# Design review: a nanobody against a DUF2190 domain-containing protein

The target is a DUF2190 domain-containing protein from Oceanospirillales.

Target sequence, possibly a single domain of the protein: MSIRNDGLIKTFVADGVLQGRRLVTFGTGRMTMRQANAATDALIGVTNQIGSENHGRVDVIVSGITEVSAGASFTKGTVLTSNSEGKVVAATDPTHRIIGIALEDVETDDYAAVLLAQG

Starting nanobody, numbered sequentially rather than by an antibody scheme: QLQLQESGPGLVKPSETLSLTCTVSGGSVSDLFYPWGWIRQPPGKGLEWIGHILFLRFVNYNPSLENRVTISVDTSKNQFSLKLSSVTAADTAVYYCAREDDEYLGDDEFDYRGQGTLVTVSS

The two are predicted to dock like this:
């Protein structure tokens, strides 16, 4: 069933509300993370299932195989970036930052297993 | 016991690049748990966060300085470095390197930092 195998996890402070299983980038403070909202954001990792309220503690999965909310349908092997909601979508442009590779076919709003390989 | 020591020229001419190195002992810059960062304190002013490097690869810089700042790490020497380009007299400050462990949003408390080194920008 699950092929999830989270690797390194580090806690940061939330800059804004972070949903669970979303991509994150640097926030405005030095120890903060915000939800990614563009394919050009540095894609640092993925929130756990819980996410965080603004100013709360947020666990960020940085390596391994983890589940991420899908912002579109795609097939396994697709190279992934962020949409405006911090969900994974196919990377289609050389300027897109990469979070990893899809390990399964997925439909929009399902969780996708992603091998993290940030670019 | 973790120790951080700043080194580099104490005098830099305007328009040139300020370059500092932090040597870490009693610990490892390869410890991915901690960001490794730089802060400074201009004369008579508060501490200003410059930036840090996280997971040996992701740099995060103070937006007011980001066009001029480079932070890098040399794991073979257990060091990390700061370069600040195009300096002016406003960049005169005591510079500190630090291992960051403060999770407060927007607050700049550091777990460990060096003694600091004064860098003067002067003709």
């Amino acid at each position: 069933m699950s092929i999830r195998n989270d690797g390194l996890i580090k806690t940061f402070v939330a800059d804004g509300v972070l949903q669970g299983r979303r991509l994150v980038t640097f926030g405005t403070g030095r120890m903060t993370m915000r939800q990614a909202n563009a394919a050009t954001d540095a894609l640092i990792g993925v929130t756990n299932q819980i996410g965080s309220e603004n100013h709360g503690r947020v666990d960020v999965i940085v390596s391994g195989i983890t589940e991420v909310s899908a912002g579109a349908s795609f097939t396994k092997g697709t190279v992934l970036t962020s949409n405006s909601e911090g969900k994974v979508v196919a990377a289609t442009d050389p300027t897109h930052r990469i979070i990893g590779i899809a390990l399964e076919d997925v439909e929009t709003d399902d969780y996708a297993a992603v091998l993290l390989a940030q670019g | 016991q973790l120790q951080l020591q700043e080194s580099g020229p104490g005098l830099v001419k305007p328009s040139e690049t300020l370059s500092l190195t932090c040597t870490v002992s009693g610990g490892s810059v390869s410890d991915l748990f901690y960001p490794w960062g730089w802060i400074r304190q201009p004369p008579g002013k508060g501490l200003e966060w410059i930036g840090h490097i996280l997971f040996l690869r992701f740099v995060n810089y103070n937006p007011s300085l980001e066009n001029r700042v480079t932070i890098s790490v040399d794991t073979s020497k257990n060091q990390f470095s700061l370069k600040l380009s195009s300096v002016t007299a406003a960049d005169t400050a005591v510079y500190y390197c630090a291992r960051e462990d403060d999770e407060y949003l927007g607050d700049d408390e550091f777990d460990y930092r060096g003694q600091g080194t004064l860098v003067t920008v002067s003709s």

All structures and outcomes here are computed predictions that have not been tested by experiment.

## 1. D108L

D108 in the binder's CDR3 only grazes target R30. Modeling suggests that, with D108L, the binder retains about the same affinity. The leucine does rest against R30, but that contact brings no evident benefit, and the starting design remains the baseline.

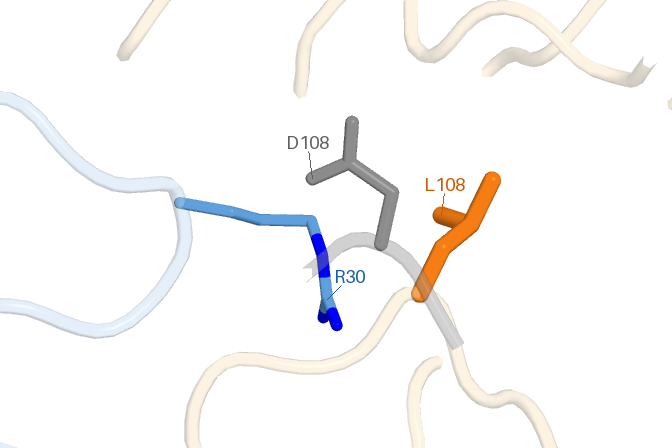
D108L beside target R30, with the old side chain gray, the new one orange and the target in blue. Here and below, any dashes link polar atoms that lie close in one sampled model; a bond that most other predictions lack is treated as absent in the text.

## 2. D107Q

Neighboring binder residue D107 also makes only light contact with target R30. As far as predicted binding goes, D107Q is detrimental. The mutant cannot be placed reliably on the target, so its contacts are unknown. Losing a negative charge near the arginine is a plausible cause.

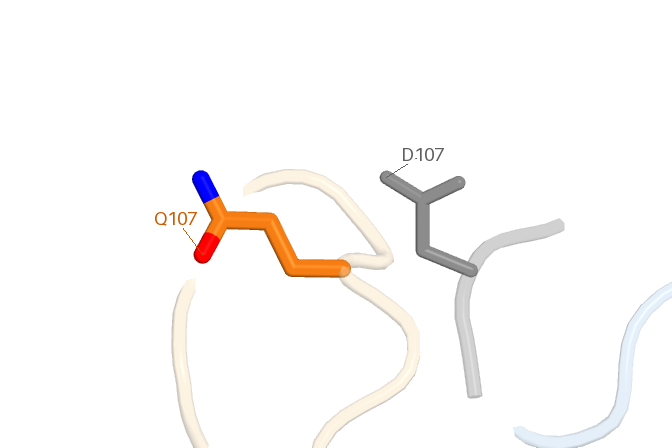
D107Q, with the mutant laid onto the baseline's pose.

## 3. N60F

Here N60F is examined, replacing a CDR2 asparagine that lies against target F26. Predicted binding is diminished by it. No dependable binding geometry emerges, though a large aromatic ring may be a poor fit for a site that holds a small polar amide.

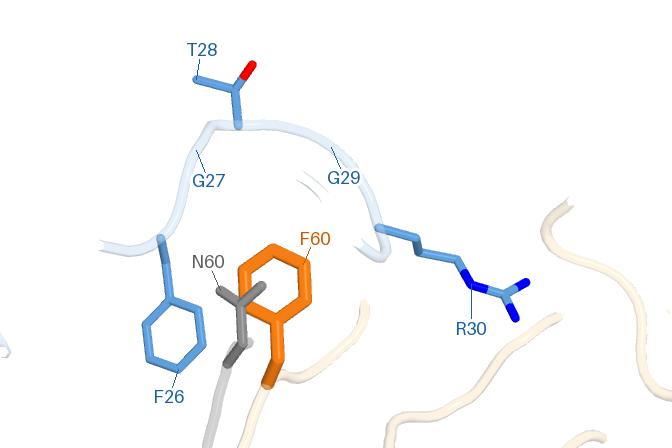
N60F with the target stretch from F26 to R30.

## 4. P35D

P35 in the binder's CDR1 sits against target M31. Modeling suggests that, with P35D, the binder gains affinity, and this mutant becomes the baseline.

The aspartate forms a salt bridge with target K10. Elsewhere, binder L54 reaches target F26, and binder D102 meets target T11 and hydrogen-bonds to its backbone, while binder L32 leaves target L8. An acid probably suits this basic part of the target, although removing proline may also let the loop settle differently.

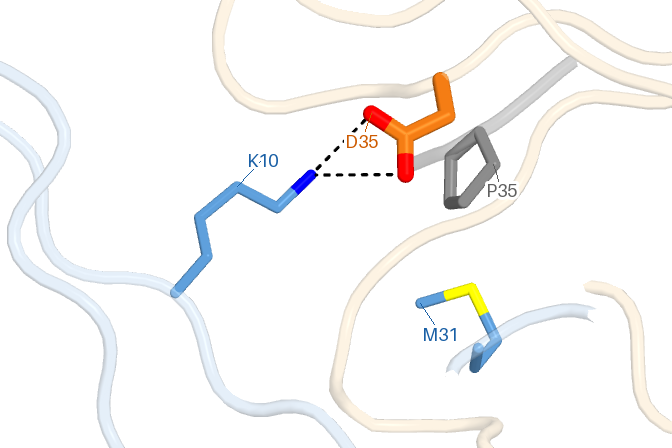
P35D with target K10 and M31.

## 5. V59T

V59 in CDR2 just brushes target F26. For predicted binding, V59T is strongly detrimental. The mutant has no trustworthy pose, and so faint an original contact does not explain the loss. Threonine is close to valine in shape, so its hydroxyl may be disturbing the binder's own packing.

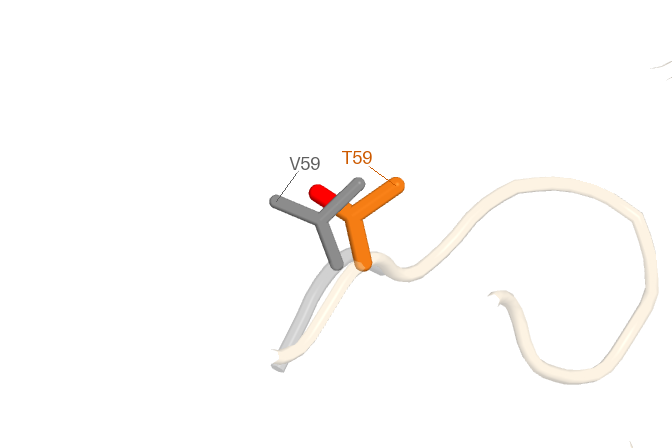
The V59T swap on the binder.

## 6. F33H

Here F33H is examined, at a CDR1 position that touches target L8 and makes a backbone hydrogen bond to target K10. Predicted binding is enhanced, and the swap joins P35D in the baseline.

Histidine keeps the hydrogen bond and gives up the L8 contact. The contacts do not account for the gain, though a smaller, more polar ring may be easier to accommodate here.

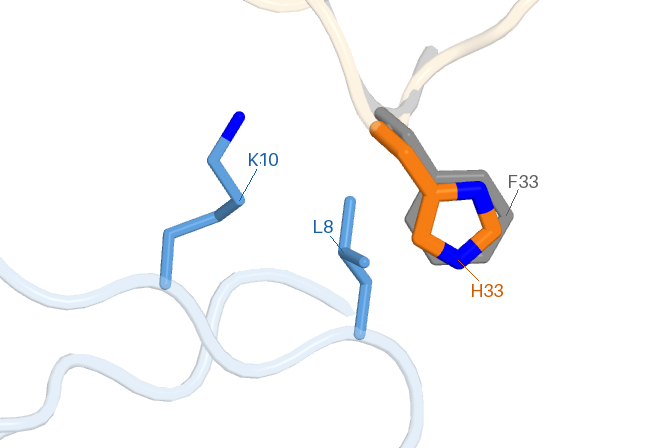
F33H with target L8 and K10.

## 7. E100G

E100 in CDR3 lies along target R30 and forms a salt bridge with it. Modeling suggests that, with E100G, the binder gains affinity. The baseline is now P35D+F33H+E100G.

Glycine hardly reaches R30, but binder D35 switches its salt bridge from target K10 to R30. Binder framework residue W49 now meets target G29, and binder N60 hydrogen-bonds to the G29 backbone. Removing the glutamate likely makes room for this target loop to sit closer, while D35 takes over the charge pairing.

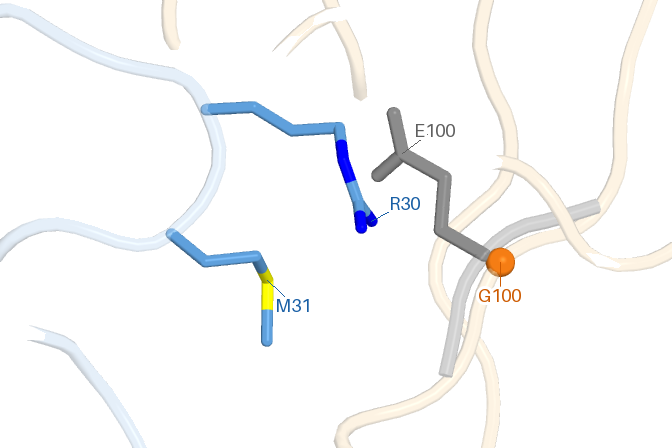
E100G with target R30 and M31.

## 8. N60E

Binder N60 now both touches target F26 and bonds to the backbone of target G29. As far as predicted binding goes, N60E is severely detrimental.

Glutamate stays against F26 but loses the G29 bond. Binder H52 also loses its hydrogen bond to the target R30 backbone, and the baseline's salt bridge between binder D102 and target K10 breaks. A likely reason is that a carboxylate cannot donate a hydrogen bond as the amide can.

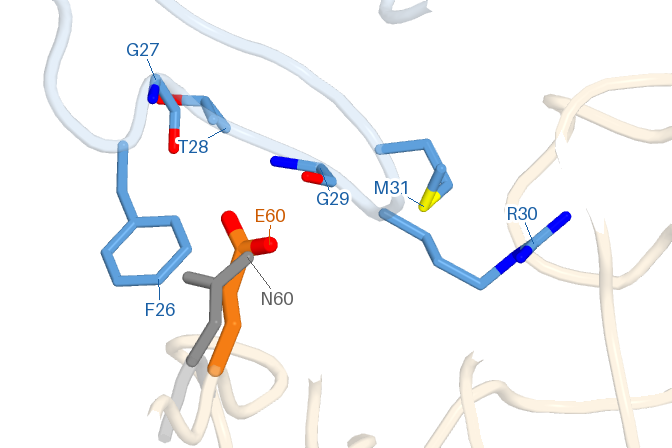
N60E with the target stretch from F26 to M31.

## 9. L54W

Here L54W is examined, enlarging a CDR2 leucine that nestles against target F12 and F26. Predicted binding is greatly diminished.

Tryptophan spreads across target K10, F12, M33, I44 and V62 but leaves F26. Meanwhile binder F55 and D102 lose their hold on K10, salt bridge included. The bulky ring seems to win its wider reach by displacing useful neighbors.

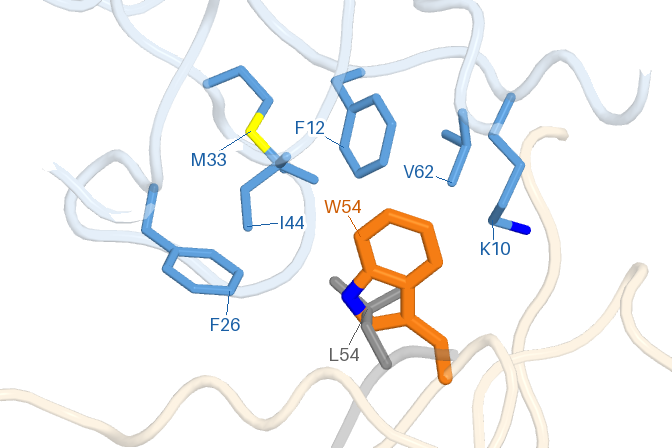
L54W among target K10, F12, F26, M33, I44 and V62.

## 10. L105V

L105 in CDR3 fits against target T11, V13, M31 and R57. Modeling suggests that, with L105V, the binder loses a great deal of affinity. Valine keeps only V13 and M31, and binder D102 loses its salt bridge to target K10. The shorter, β-branched side chain probably cannot span the patch that leucine covers.

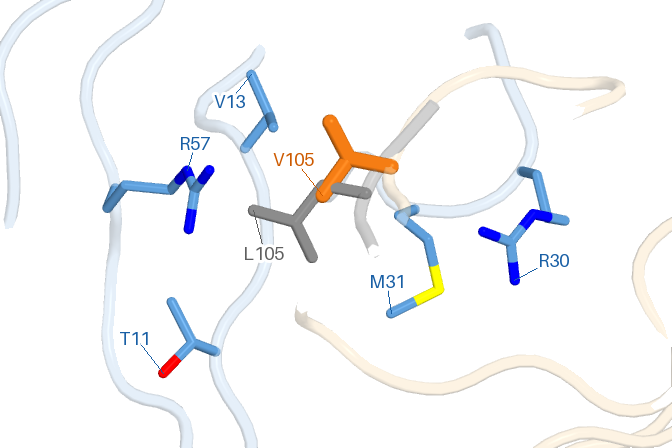
L105V with target T11, V13, R30, M31 and R57.

## 11. L105I

L105I keeps the size of the binder leucine that touches target T11, V13, M31 and R57, but moves its branch point. In terms of predicted binding, the swap is detrimental, though less so than valine.

Isoleucine likewise holds only V13 and M31, while binder D102 gains a backbone hydrogen bond to target R57. Together, the two mutants suggest that leucine's shape matters beyond its hydrophobic volume.

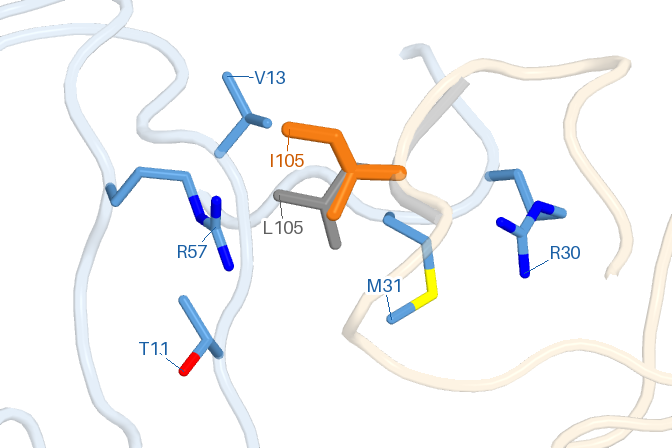
L105I with target T11, V13, R30, M31 and R57.

## 12. F58L

Here F58L is examined, removing a CDR2 ring that contacts target F26, I44 and Q118. Computed binding is sharply diminished.

Leucine scarcely reaches F26 and I44, and the binder's R57 loses its hydrogen bond to the target Q118 backbone. Binder D102 trades packing against target K10 for a backbone hydrogen bond to the target's R57. The ring appears necessary to cover this hydrophobic surface and steady the adjacent binder residue.

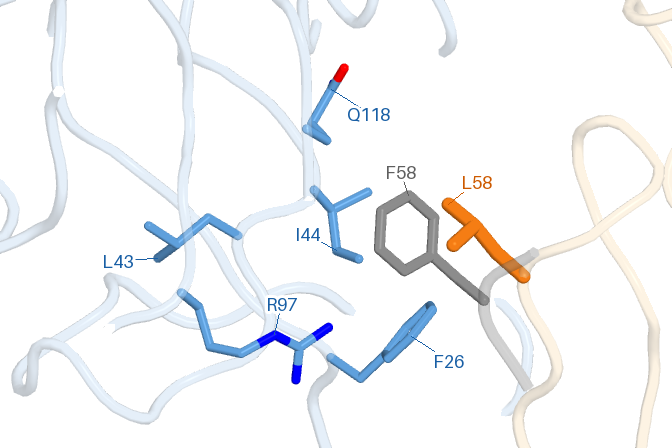
F58L with target F26, L43, I44, R97 and Q118.

## 13. N60L

N60L puts a similarly sized nonpolar group in place of the binder amide that touches target F26 and bonds to target G29. Modeling suggests that the binder loses much of its affinity.

Leucine retains F26 but cannot make the G29 bond. Binder W49, L54 and D102 lose their packing with target G29, F26 and K10, respectively. New contacts from binder F55 to target F12 and binder D102 to target R57 do not compensate. Matching asparagine's size is apparently not enough.

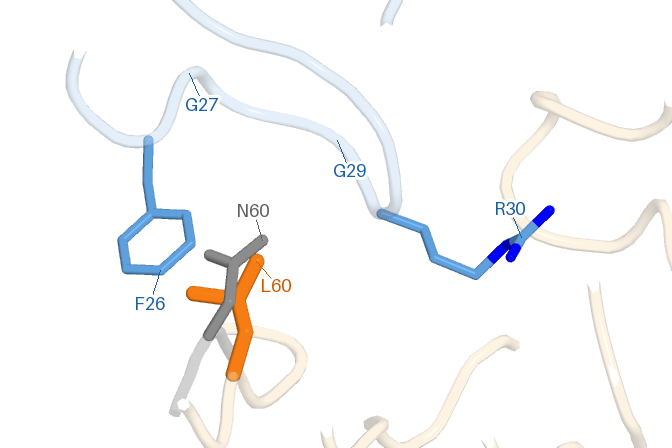
N60L with target F26, G27, G29 and R30.

## 14. N60I

N60I places a β-branched side chain where the same binder asparagine meets target F26 and G29. As far as predicted binding goes, it is highly detrimental.

Again the F26 contact survives and the G29 bond disappears. Binder L54, F55 and D102 change contacts as they do with leucine, and binder F58 leaves target Q118. All four replacements at position 60 are consistent with a need for a compact, neutral hydrogen-bonding group.

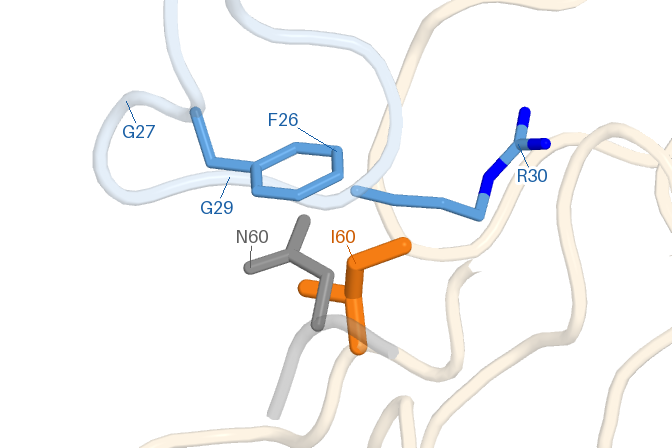
N60I with target F26, G27, G29 and R30.

## 15. D35V

Here D35V is examined, removing the CDR1 acid that forms a salt bridge with target R30. Predicted binding is greatly diminished, and the mutant's placement is too uncertain to read contacts from. Aspartate outperforms both proline and valine in their respective backgrounds, which points to its charge as the useful feature.

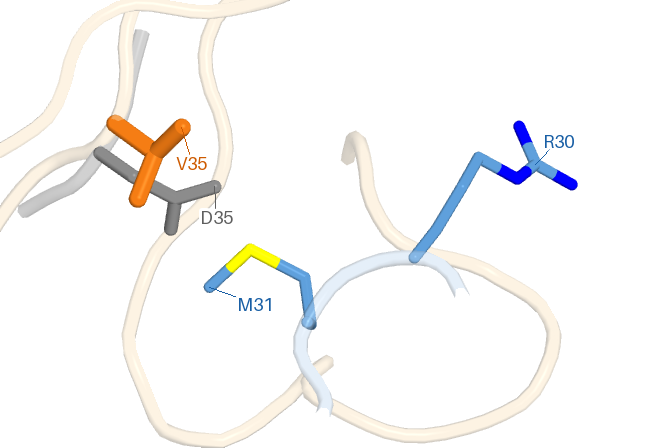
D35V with target R30 and M31.

## 16. D101I

D101 in CDR3 skims target K10, R30 and M31. Modeling suggests that, with D101I, the binder loses affinity.

The new residue makes a backbone hydrogen bond to K10, and binder L32 and F55 pick up target L8 and F12, respectively. Binder D102 gains a backbone bond to target R30 but loses its packing and salt bridge with target K10 and its bond to target T11. D101 may therefore matter mostly by keeping its neighbor in position.

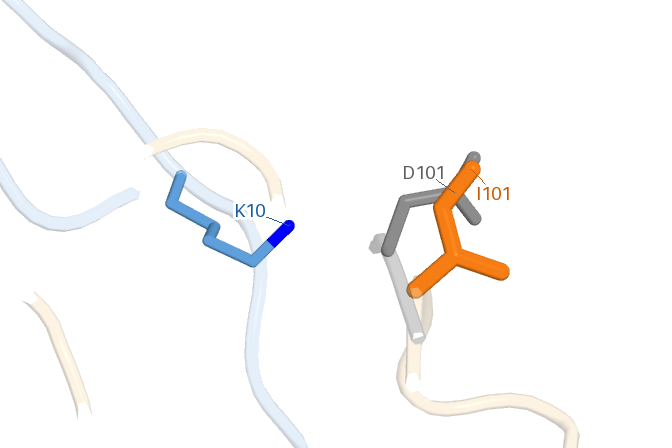
D101I beside target K10.

## 17. D107Y

In the current baseline, binder D107 hydrogen-bonds to the backbone of target R30. For predicted binding, D107Y is strongly detrimental. Tyrosine makes only glancing contact with R30, and the salt bridge from binder D102 to target K10 is lost. Taken with D107Q, this suggests that a short acidic side chain suits the position.

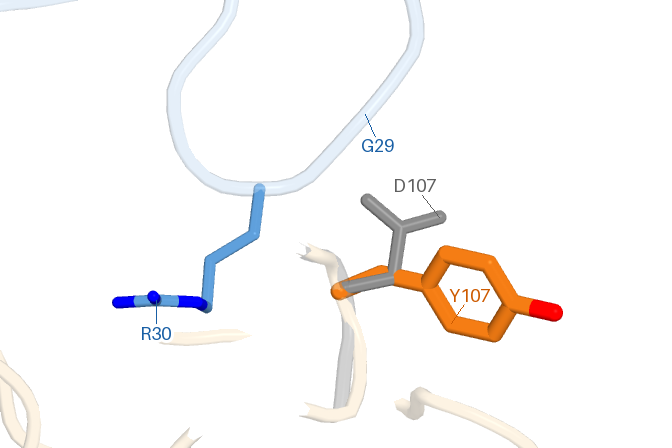
D107Y with target G29 and R30.

## 18. F110S

Here F110S is examined, at a CDR3 phenylalanine that leans on target R30. Predicted binding is diminished by a wide margin.

Serine makes no consistent contact with the target. Binder H52 loses its bond to the R30 backbone and picks up target M31, while binder D102 loses its polar links to target K10 and T11. The ring probably helps hold the arginine in place, perhaps through a cation–π interaction.

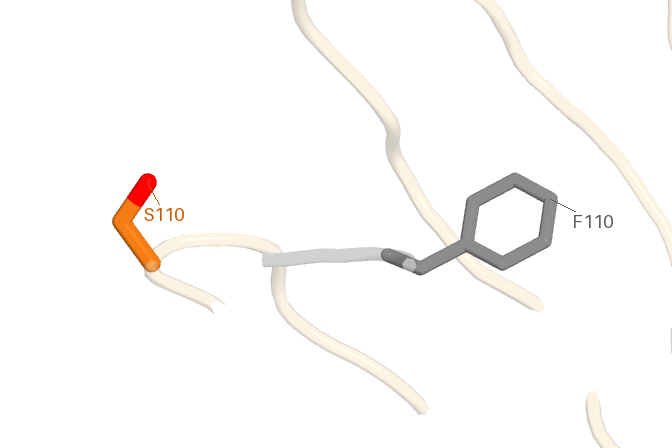
F110S, with the baseline binder laid onto the mutant's pose.

## The best design and what the target favors

The best design is F33H+P35D+E100G. Its predicted binding is far better than that of the starting nanobody, and its interface is modeled with moderate confidence.

Final sequence: QLQLQESGPGLVKPSETLSLTCTVSGGSVSDLHYDWGWIRQPPGKGLEWIGHILFLRFVNYNPSLENRVTISVDTSKNQFSLKLSSVTAADTAVYYCARGDDEYLGDDEFDYRGQGTLVTVSS

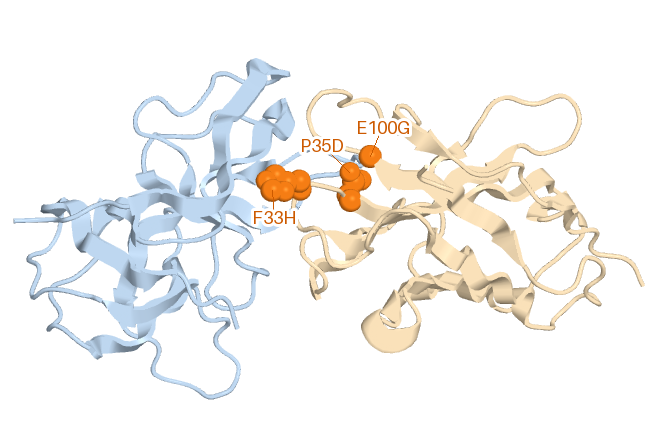
The final complex, with the target pale blue, the binder pale orange and the side chains that differ from the start as orange spheres.

The predictions favor a binder that surrounds target R30. Binder D35 supplies a negative charge, W49, H52 and F110 supply rings to pack against, and H52 and D107 bond to the arginine's backbone. Binder Y104, G106 and E109 add backbone hydrogen bonds. Glycine is preferred to glutamate at binder position 100, at least with D35 present. Target K10 pairs with another acid, binder D102, and makes a backbone bond with binder position 33, where histidine is preferred to phenylalanine.

On the hydrophobic surfaces, the predictions favor particular shapes: leucine at binder position 54 against target F12 and F26, phenylalanine at 58 against target F26 and I44, and leucine at 105 across target T11, V13, M31 and R57. Binder position 60 does best with asparagine, which can bond to the target G29 backbone.

The binder changes they disfavor are extra bulk at 54, β-branching at 105, loss of the rings at 58 and 110, nonpolar or acidic residues at 60, and removal of the acids at 35 and 107. Binder V59 and D101 are also best kept despite their slight contact with the target. Added contacts are a poor guide on their own, since several mutants gain some while loosening binder D102 from target K10 and are predicted to bind less well.